# Fitting a nanobody to a HicA toxin

The site on this HicA family toxin, from a type II toxin-antitoxin system of Anaerolineae, poses a problem of mixed chemistry. Its strands offer backbone hydrogen bonds among aliphatic and basic side chains, while nearby helices present aromatic rings and an aspartate. A binder has to cover the greasy parts without stranding the polar ones.

Target sequence: MPKLRRLNGLDLVRIFEQFGFVVIRIRGSHHVLRRSSKVLHADGTVHEETQTVNIPVHGAKPLGSGLLKRIYRESSLYLSEDDLRTHFYSD

Starting nanobody, 120 residues: QVQLQESGGGLVQAGGSLRLSCAASGSTFSIKLMGWYRQAPGKEREFVAGILRNGATAYADSVKGRFTISRDNDTVYLQMNSLKPEDTAVYYCAALRTRSFTAPGPSAYWGQGTQVTVSS

Folding the sequences together gives this model.
């Protein structure tokens, strides 16, 4: 069974930067990352979509598994789950 | 793994036509969008055309009406008509695991590229 990695906030920031996100704001311990993309829908329409993810950064402290899984699930709505899985889970 | 095999590039006079082909093989079940991107010297790689399995298409504004993307199973074609010198670039076939075509992600599969040169 795949094992959820122990990731801290900076690890997640670096992961999302690989998917084209940019840190646009730091508010307290939270890094706000954003990207815009054009998405081709099955009905042939193209929509420009903006995605935002908010990542708490507390030094080297790993995120709790519940929060990490929520970030994974929410991000899989607009990122390829196959791409995300390799960053969040080990074999 | 997905392997992409491109063909069809070359040198052509302005106003001419070329047809690019890209065959995908391997574990293609996760591929949602196939298409072409291009990169001219000194410029960033840009989206040209893409197609979903159900046939839905998108084109960059600069090629609409001149280029037509089509597919036959895991092989996609780009018919390029009325070519202009500004179409000169290396054209890359891409296979994406997402429908987000402006940000294909680090695990997108890429061909090696084929040169298209349009002389005036």
């Amino acid at each position: 069974m795949p094992k959820l990695r122990r990731l801290n906030g900076l690890d997640l920031v670096r992961i999302f930067e690989q998917f084209g996100f940019v840190v646009i704001r730091i508010r307290g311990s939270h890094h706000v990352l954003r990207r815009s993309s054009k998405v081709l829908h099955a009905d042939g329409t193209v929509h420009e979509e903006t995605q935002t993810v908010n990542i708490p950064v507390h030094g080297a402290k790993p995120l709790g598994s519940g929060l990490l899984k929520r970030i994974y699930r929410e991000s899989s709505l607009y990122l390829s789950e196959d791409d995300l899985r390799t960053h969040f889970y080990s074999d | 793994q997905v392997q992409l095999q491109e063909s069809g590039g070359g040198l052509v006079q302005a106003g001419g036509s070329l047809r690019l082909s890209c065959a995908a093989s391997g574990s293609t079940f996760s591929i949602k969008l196939m298409g072409w991107y291009r990169q001219a010297p000194g410029k960033e790689r840009e989206f040209v055309a893409g197609i979903l399995r159900n046939g839905a298409t998108a084109y960059a504004d600069s090629v609409k009406g001149r280029f037509t993307i089509s597919r036959d199973n895991d092989t996609v074609y780009l018919q390029m008509n009325s070519l202009k010198p500004e179409d000169t670039a290396v054209y890359y076939c891409a296979a994406l695991r997402t429908r987000s075509f402006t940000a294909p992600g680090p695990s997108a599969y890429w061909g090696q590229g084929t040169q298209v040169t349009v002389s005036s």

Every structure and binding outcome here is a computed prediction, and none has been measured. Numbering runs sequentially along each chain, not by an antibody scheme.

Initially, the nanobody's Leu33 (CDR1), Leu52 and Ala58 (CDR2) gather around target Leu40. In CDR3, Arg99 and Phe101 pair backbone to backbone with target Leu40 and Lys38, Pro106 lies against target Phe19, and Arg97 and Ser107 engage target Asp83. Each step changes the incumbent, the best nanobody so far.

## Step 1: Ala58→Glu + Ser100→Arg + Phe101→Trp

Ala58→Glu + Ser100→Arg + Phe101→Trp underperforms in silico. No reliable pose emerges, so explanations rest on the old contacts. Glutamate brings charge to a position that touched target Leu40, and arginine replaces a small hydrogen-bond partner of target Ser37. Tryptophan may also be too large for the space among target Lys38, Val39, Leu40 and Val46. The starting design stays.

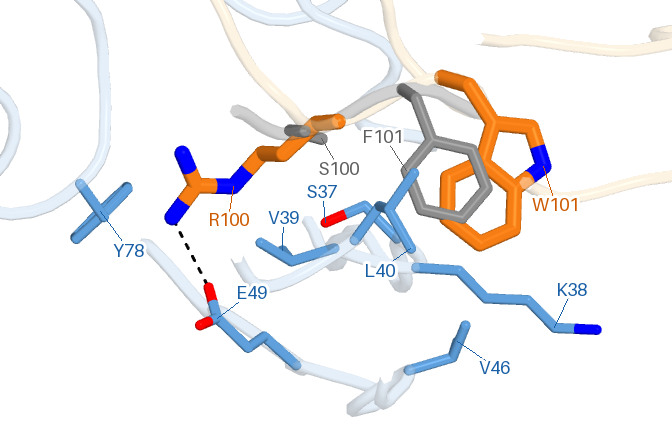
Phe101→Trp and Ser100→Arg near target Ser37, Lys38, Leu40 and Val46, with old side chains gray, new ones orange and target residues blue. In every panel, a dashed line is a polar contact in that particular model; the text follows the consensus of the predictions, so the two can differ.

## Step 2: Leu33→Val + Arg99→Asn

With Leu33→Val + Arg99→Asn, predicted affinity falls, and the model cannot place the nanobody with confidence. Arg99 lay along target Val39 and hydrogen-bonded to His41 and the Leu40 backbone. Asparagine probably lacks the reach for all that, while valine shortens a contact with Leu40. Neither is kept.

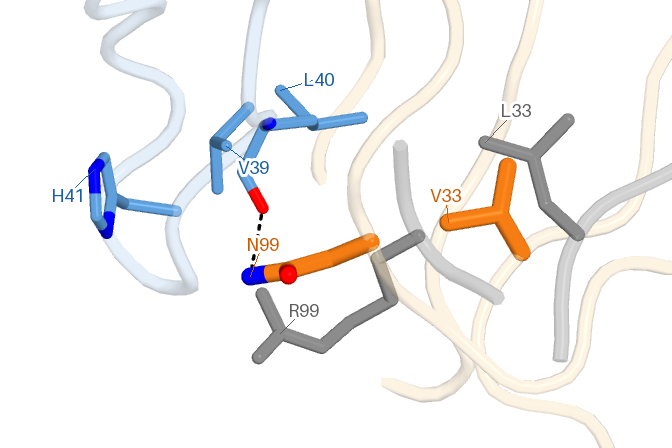
Arg99→Asn and Leu33→Val beside target Val39, Leu40 and His41.

## Step 3: Ser100→Ile + Thr102→Asp + Ser107→Pro

Ser100→Ile + Thr102→Asp + Ser107→Pro, all in CDR3, is far more likely to bind, by the model. Ile100 gives up the hydrogen bond to target Ser37 and only grazes its surroundings. Asp102 keeps threonine's bond to the target Lys38 backbone and rests on Ser37 and Lys38, where a negative charge should be welcome. Pro107 trades a hydrogen bond to target Asp83 for packing against Tyr78 and Leu79.

The loop's other contacts reorganize. Pro104 takes over target Phe19 from Pro106 and bonds through its backbone to target Arg35, Gly105 pairs with the target Ser80 backbone, and Arg97 loses its salt bridge to Asp83. Backbone bonds and nonpolar packing seem to be worth more than the Asp83 contacts they replace, though no single change can claim the gain. This is the new incumbent.

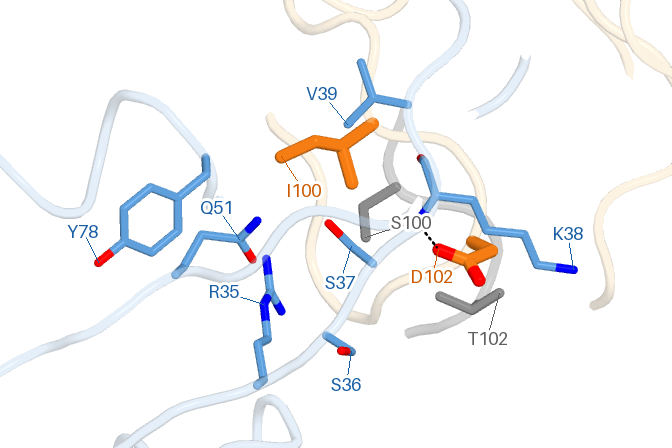
Ser100→Ile and Thr102→Asp near target Ser37, Lys38, Val39 and Tyr78.

## Step 4: Leu52→Ala + Arg99→His + Ile100→Thr

The calculation finds Leu52→Ala + Arg99→His + Ile100→Thr much less likely to bind, and offers no dependable pose. Alanine removes most of a side chain that covered target Leu40, and histidine is unlikely to reproduce arginine's long reach and hydrogen bonds. Ile100 made only light contact, so threonine is the less obvious suspect. The incumbent stands.

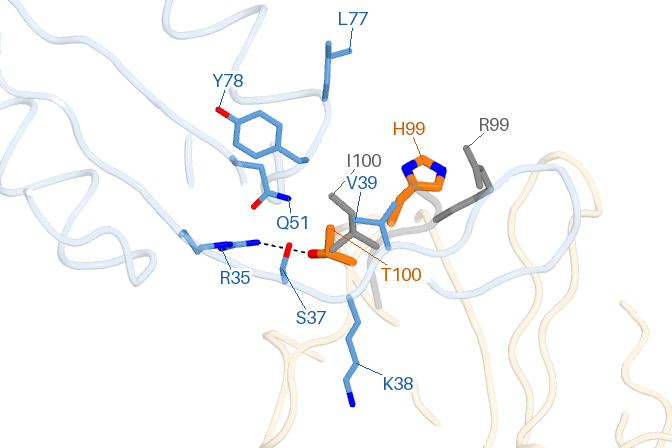
Arg99→His and Ile100→Thr near target Ser37, Lys38, Val39 and Tyr78.

## Step 5: Ala103→Ile + Pro107→Asp

Ala103→Ile + Pro107→Asp is disfavored by the calculation. Ile103 sits on target Arg35 and Ser37, which alanine only brushed, but the pose shifts. Asp107 gives up target Tyr78 and Leu79, bonding to His87 and landing near the like charge of Asp83. The Arg97 salt bridge returns, while the contacts that Pro104 and Gly105 had gained disappear. The pair is dropped.

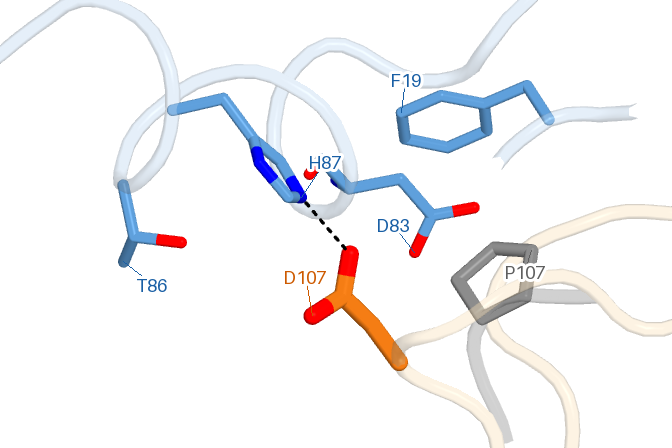
Pro107→Asp near target Asp83 and His87, with the old binder superposed on the new pose.

## Step 6: Leu33→Phe + Ile100→Val + Pro104→Leu

For Leu33→Phe + Ile100→Val + Pro104→Leu, predicted affinity falls steeply, and the incumbent remains. The contacts do not explain it. Phe33 still meets target Leu40, Val100 rests on Val39, and Leu104 keeps both Phe19 and the backbone bond to Arg35. Losing proline's rigidity or crowding Leu40 could be responsible, but both are guesses.

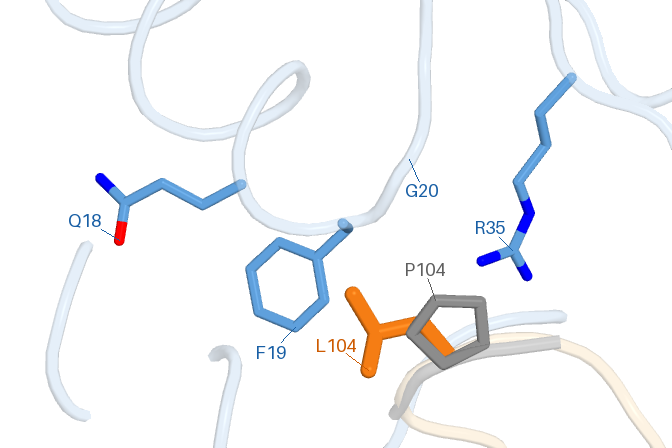
Pro104→Leu beside target Gln18, Phe19 and Arg35.

## Step 7: Asn54→Ile + Arg99→Met + Phe101→Leu

Asn54→Ile + Arg99→Met + Phe101→Leu underperforms badly in silico and yields no trustworthy complex. In CDR2, Asn54 hydrogen-bonded to the target Ala42 backbone, which an isoleucine side chain cannot do. Methionine likewise keeps much of arginine's length but none of its side-chain donors. Leucine at 101 is smaller than phenylalanine but still hydrophobic. The set is discarded.

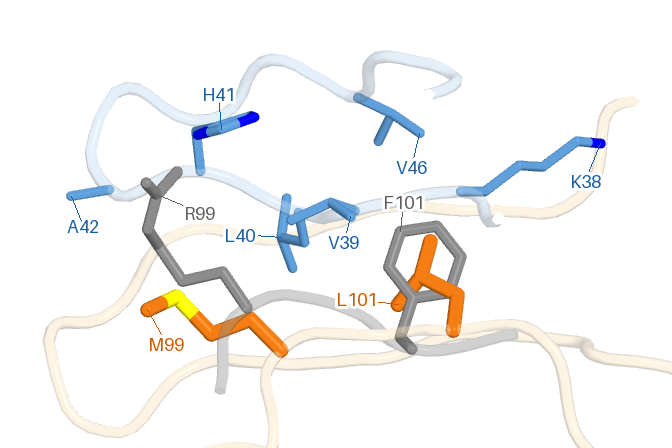
Phe101→Leu and Arg99→Met along target Lys38 through Ala42, with Val46.

## Step 8: Leu52→Lys + Thr57→Arg + Pro107→Arg

Leu52→Lys + Thr57→Arg + Pro107→Arg is strongly disfavored by the calculation, with the pose left uncertain. All three changes add positive charge at nonpolar contacts: Leu52 lay on target Leu40, Thr57 skimmed Leu40 and Gly44, and Pro107 sat on Tyr78 and Leu79. Burying charges there would probably be costly. Nothing carries forward.

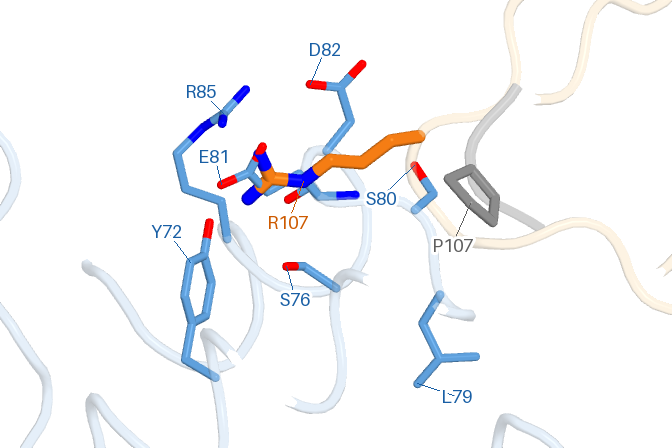
Pro107→Arg near target Leu79, Ser80 and Glu81, with the variant overlaid on the earlier pose.

## Step 9: Phe101→Glu + Pro107→Val

Phe101→Glu + Pro107→Val sends predicted affinity sharply down, and no convincing pose remains. Glutamate puts a carboxylate where a ring covered target Val39, Leu40 and Val46, and nearby Lys38 apparently does not compensate. Valine preserves the nonpolar character of position 107 but frees its backbone. The incumbent holds.

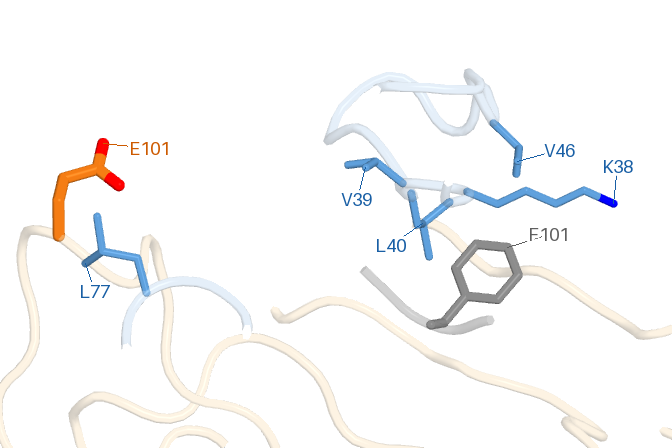
Phe101→Glu among target Lys38, Val39, Leu40 and Val46, with the variant overlaid on the earlier pose.

## Step 10: Phe101→Asp + Ala103→Ser + Gly105→Ser

By the model, Phe101→Asp + Ala103→Ser + Gly105→Ser is far less likely to bind, and its placement is unresolved. Again an acid replaces the ring at a hydrophobic contact. Gly105 paired with the target Ser80 backbone, where a side chain might get in the way, whereas Ala103 had little contact to lose. The variant is set aside.

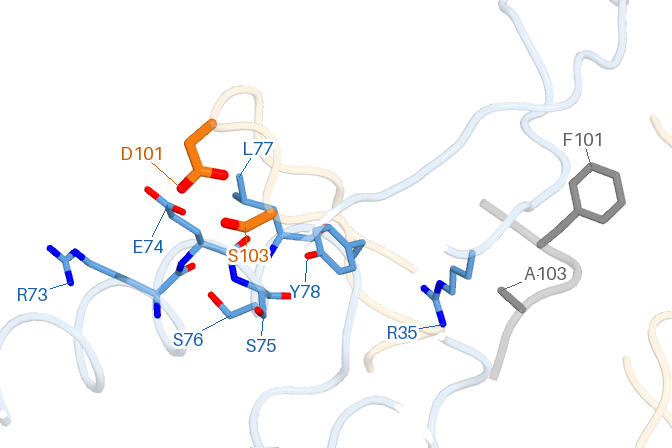
Phe101→Asp and Ala103→Ser with target Arg35, Leu77 and Tyr78, the variant overlaid on the earlier pose.

## Step 11: Ile100→Tyr + Asp102→Gln

Ile100→Tyr + Asp102→Gln underperforms the incumbent in silico and is not kept. Tyr100 actually touches more than isoleucine did, lying against target Ser37, Val39 and Tyr78 and hydrogen-bonding to Glu49. Gln102 bonds to target Lys38 but loses aspartate's link to that residue's backbone, along with the complementary charge. Those losses may outweigh the added surface.

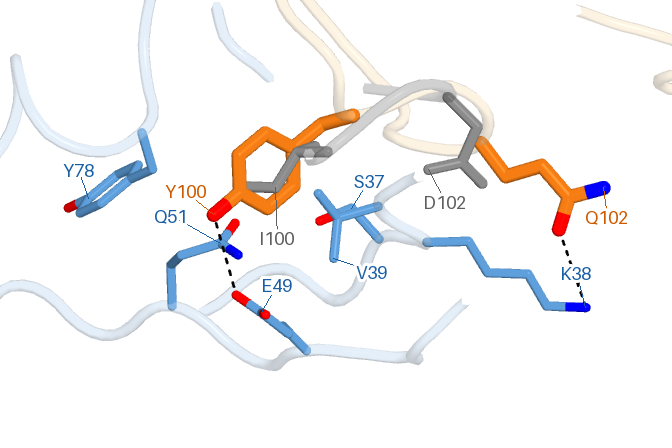
Ile100→Tyr and Asp102→Gln near target Ser37, Lys38, Glu49 and Tyr78.

## Step 12: Asn54→Lys + Ala58→Met + Ile100→Leu

After Asn54→Lys + Ala58→Met + Ile100→Leu, predicted affinity drops a long way and the model finds no secure pose. Lysine is probably too long to mimic asparagine's bond to target Ala42, and methionine may crowd target Leu40 where a methyl group sufficed. Leucine is a conservative swap at a lightly engaged position. The incumbent is unchanged.

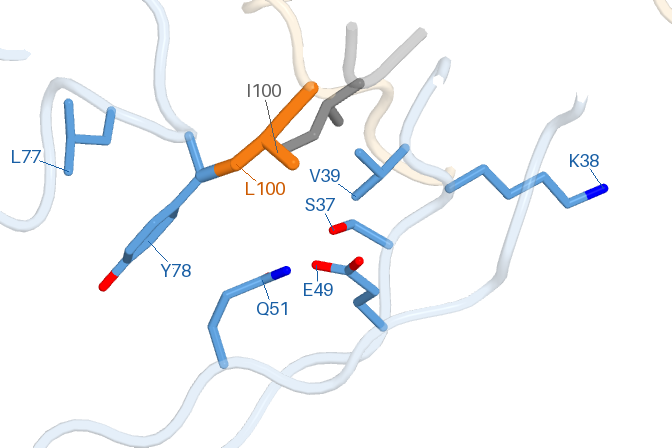
Ile100→Leu near target Ser37, Val39, Gln51 and Tyr78.

## Step 13: Ala56→Glu + Thr57→Ala + Pro106→Leu

Ala56→Glu + Thr57→Ala + Pro106→Leu is favored by the calculation and becomes the incumbent. In CDR2, Ala56 merely brushed the target, whereas Glu56 settles against Asp43 and Gly44. An acid beside an acid suggests that the benefit, if it arises here, comes from packing rather than charge. Ala57 and Leu106 remain marginal contacts, like the residues they replace.

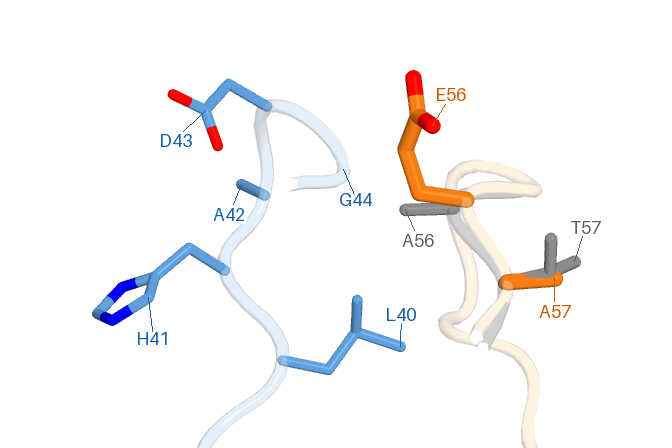
Ala56→Glu and Thr57→Ala beside target Leu40 through Gly44.

## Step 14: Leu52→Thr + Asp102→Leu + Ala103→Gly

Leu52→Thr + Asp102→Leu + Ala103→Gly is less likely to bind, by the model. Thr52 keeps target Leu40 and adds a bond to the Ala42 backbone. However, Arg99 loses hydrogen bonds to target His41 and the Leu40 backbone, now resting against those residues instead. Leu102 still touches target Lys38, without a countercharge, and Gly103 makes no lasting contact. The polar losses plausibly dominate, and the set is dropped.

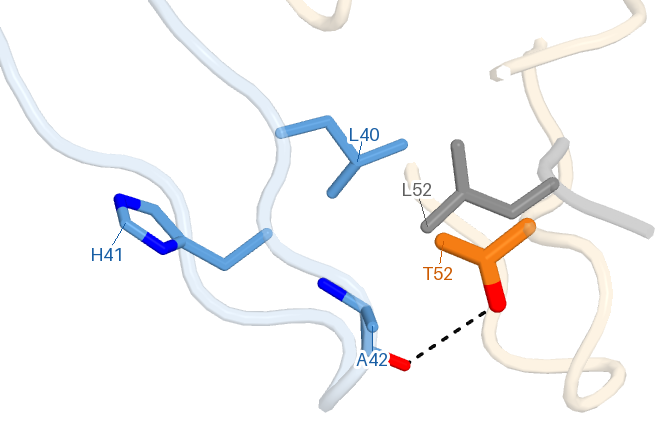
Leu52→Thr next to target Leu40, His41 and Ala42.

## Step 15: Ala103→Ser + Pro107→Ser

Ala103→Ser + Pro107→Ser underperforms by a wide margin in silico. Ser103 hardly reaches target Ser37. Ser107 leaves target Tyr78 and Leu79 to hydrogen-bond with Asp83, and the loop reverts toward its starting contacts: Arg97 regains its salt bridge, Leu106 takes target Phe19, and Pro104 and Gly105 lose their hold. As in step 5, this suggests that Pro107 helps set the loop's register. The incumbent stays.

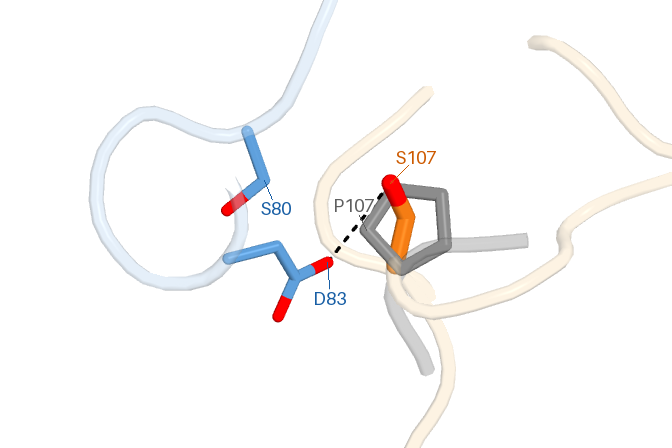
Pro107→Ser near target Ser80 and Asp83, with the old binder superposed on the new pose.

## Step 16: Phe101→Leu + Ala103→Ser

Phe101→Leu + Ala103→Ser outperforms the incumbent in silico and replaces it. Leu101 gives up target Val39 but keeps the backbone pairing with Lys38 and the packing on Lys38, Leu40 and Val46. Ser103, with Pro107 in place, now lies against target Arg35 and hydrogen-bonds to Ser37, as alanine's methyl could not. Both changes appeared in losing sets earlier, so those losses probably owed more to their companions.

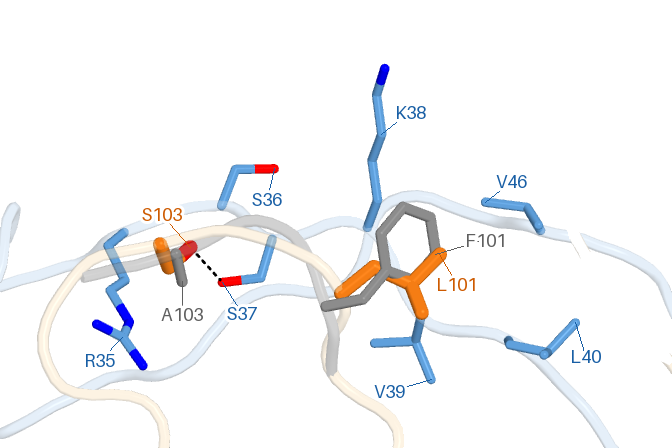
Phe101→Leu and Ala103→Ser along target Arg35 through Leu40, with Val46.

## Step 17: Glu56→Ala + Pro107→Ser

Two reversions, Glu56→Ala + Pro107→Ser, lower predicted affinity greatly. Ala56 withdraws from target Asp43 and only skims Gly44, while Ser107 is left in loose contact with target Tyr78 and Leu79. The effect spreads along CDR3: Asp102 picks up target Ser37, but Ser103 loses both its contacts and Leu101 its packing on target Lys38. Glu56 and Pro107 are retained.

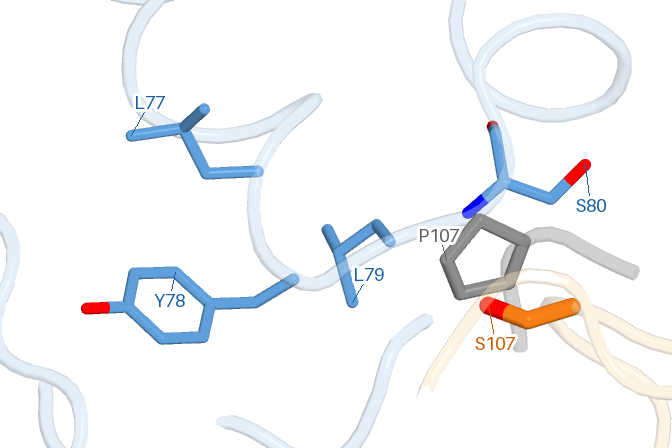
Pro107→Ser beside target Leu77, Tyr78, Leu79 and Ser80.

## Step 18: Ser103→Ile + Pro104→Thr + Pro107→Glu

Ser103→Ile + Pro104→Thr + Pro107→Glu is heavily disfavored by the calculation and has no well-defined pose. Isoleucine cannot make serine's bond to target Ser37, and polar residues replace the prolines on target Phe19, Tyr78 and Leu79. The loop probably loses stiffness and nonpolar contact together. The incumbent stands.

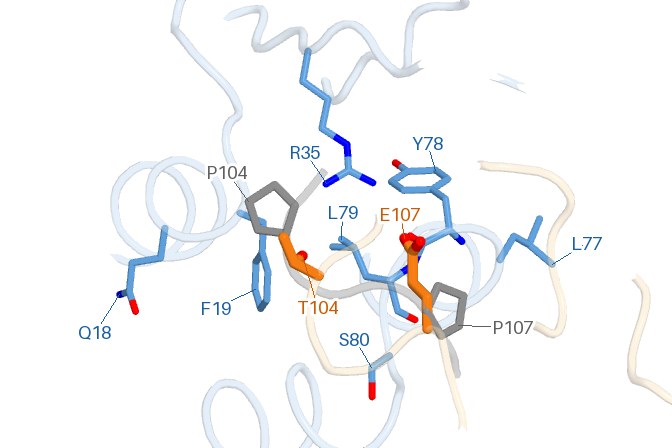
Pro107→Glu and Pro104→Thr near target Phe19, Arg35, Tyr78 and Leu79, with the variant overlaid on the earlier pose.

## The resulting nanobody

The best design is that of step 16, carrying Ala56→Glu + Thr57→Ala + Ser100→Ile + Phe101→Leu + Thr102→Asp + Ala103→Ser + Pro106→Leu + Ser107→Pro. It far outperforms the start in silico, and its interface is predicted with confidence.

Final sequence: QVQLQESGGGLVQAGGSLRLSCAASGSTFSIKLMGWYRQAPGKEREFVAGILRNGEAAYADSVKGRFTISRDNDTVYLQMNSLKPEDTAVYYCAALRTRILDSPGLPAYWGQGTQVTVSS

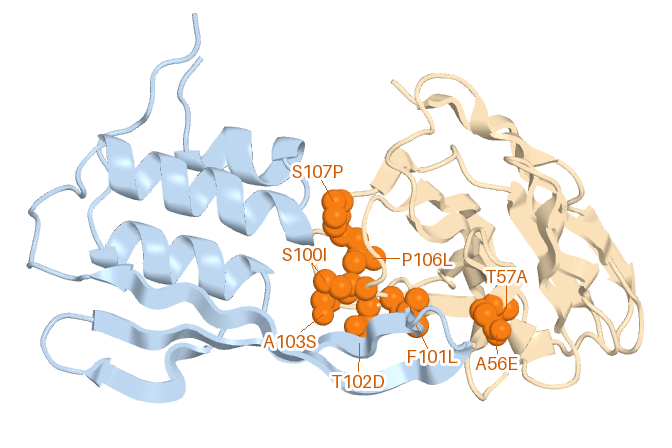
The whole final complex, with the target pale blue, the nanobody pale orange and side chains that differ from the start as orange spheres.

## What this target wants

Since changes always came in groups, preferences at single positions are inferences. The predictions favor a nanobody that surrounds target Leu40 with modest hydrophobic side chains, namely Leu33, Leu52, Ala58 and leucine or phenylalanine at 101. Beside them, Asn54 bonds to the target Ala42 backbone and Glu56 packs against the target's Asp43-Gly44 turn.

Along the target's strand, they favor backbone pairing from nanobody positions 99 and 101, with arginine at 99 reaching His41. Ile100 rests on target Ser37 and Tyr78, acidic Asp102 complements Lys38, and the small hydroxyl of Ser103 meets Ser37. Further on, they favor Pro104 on target Phe19, Gly105 against the Ser80 backbone, and Pro107 on Tyr78 and Leu79. Nanobody positions 57 and 106 contribute little direct contact.

The predictions disfavor charge at the hydrophobic contacts around target Leu40, replacement of nanobody Asn54 or Arg99, and trading the proline-supported loop for polar contacts with target Asp83. Every variant that removed Pro107 did worse.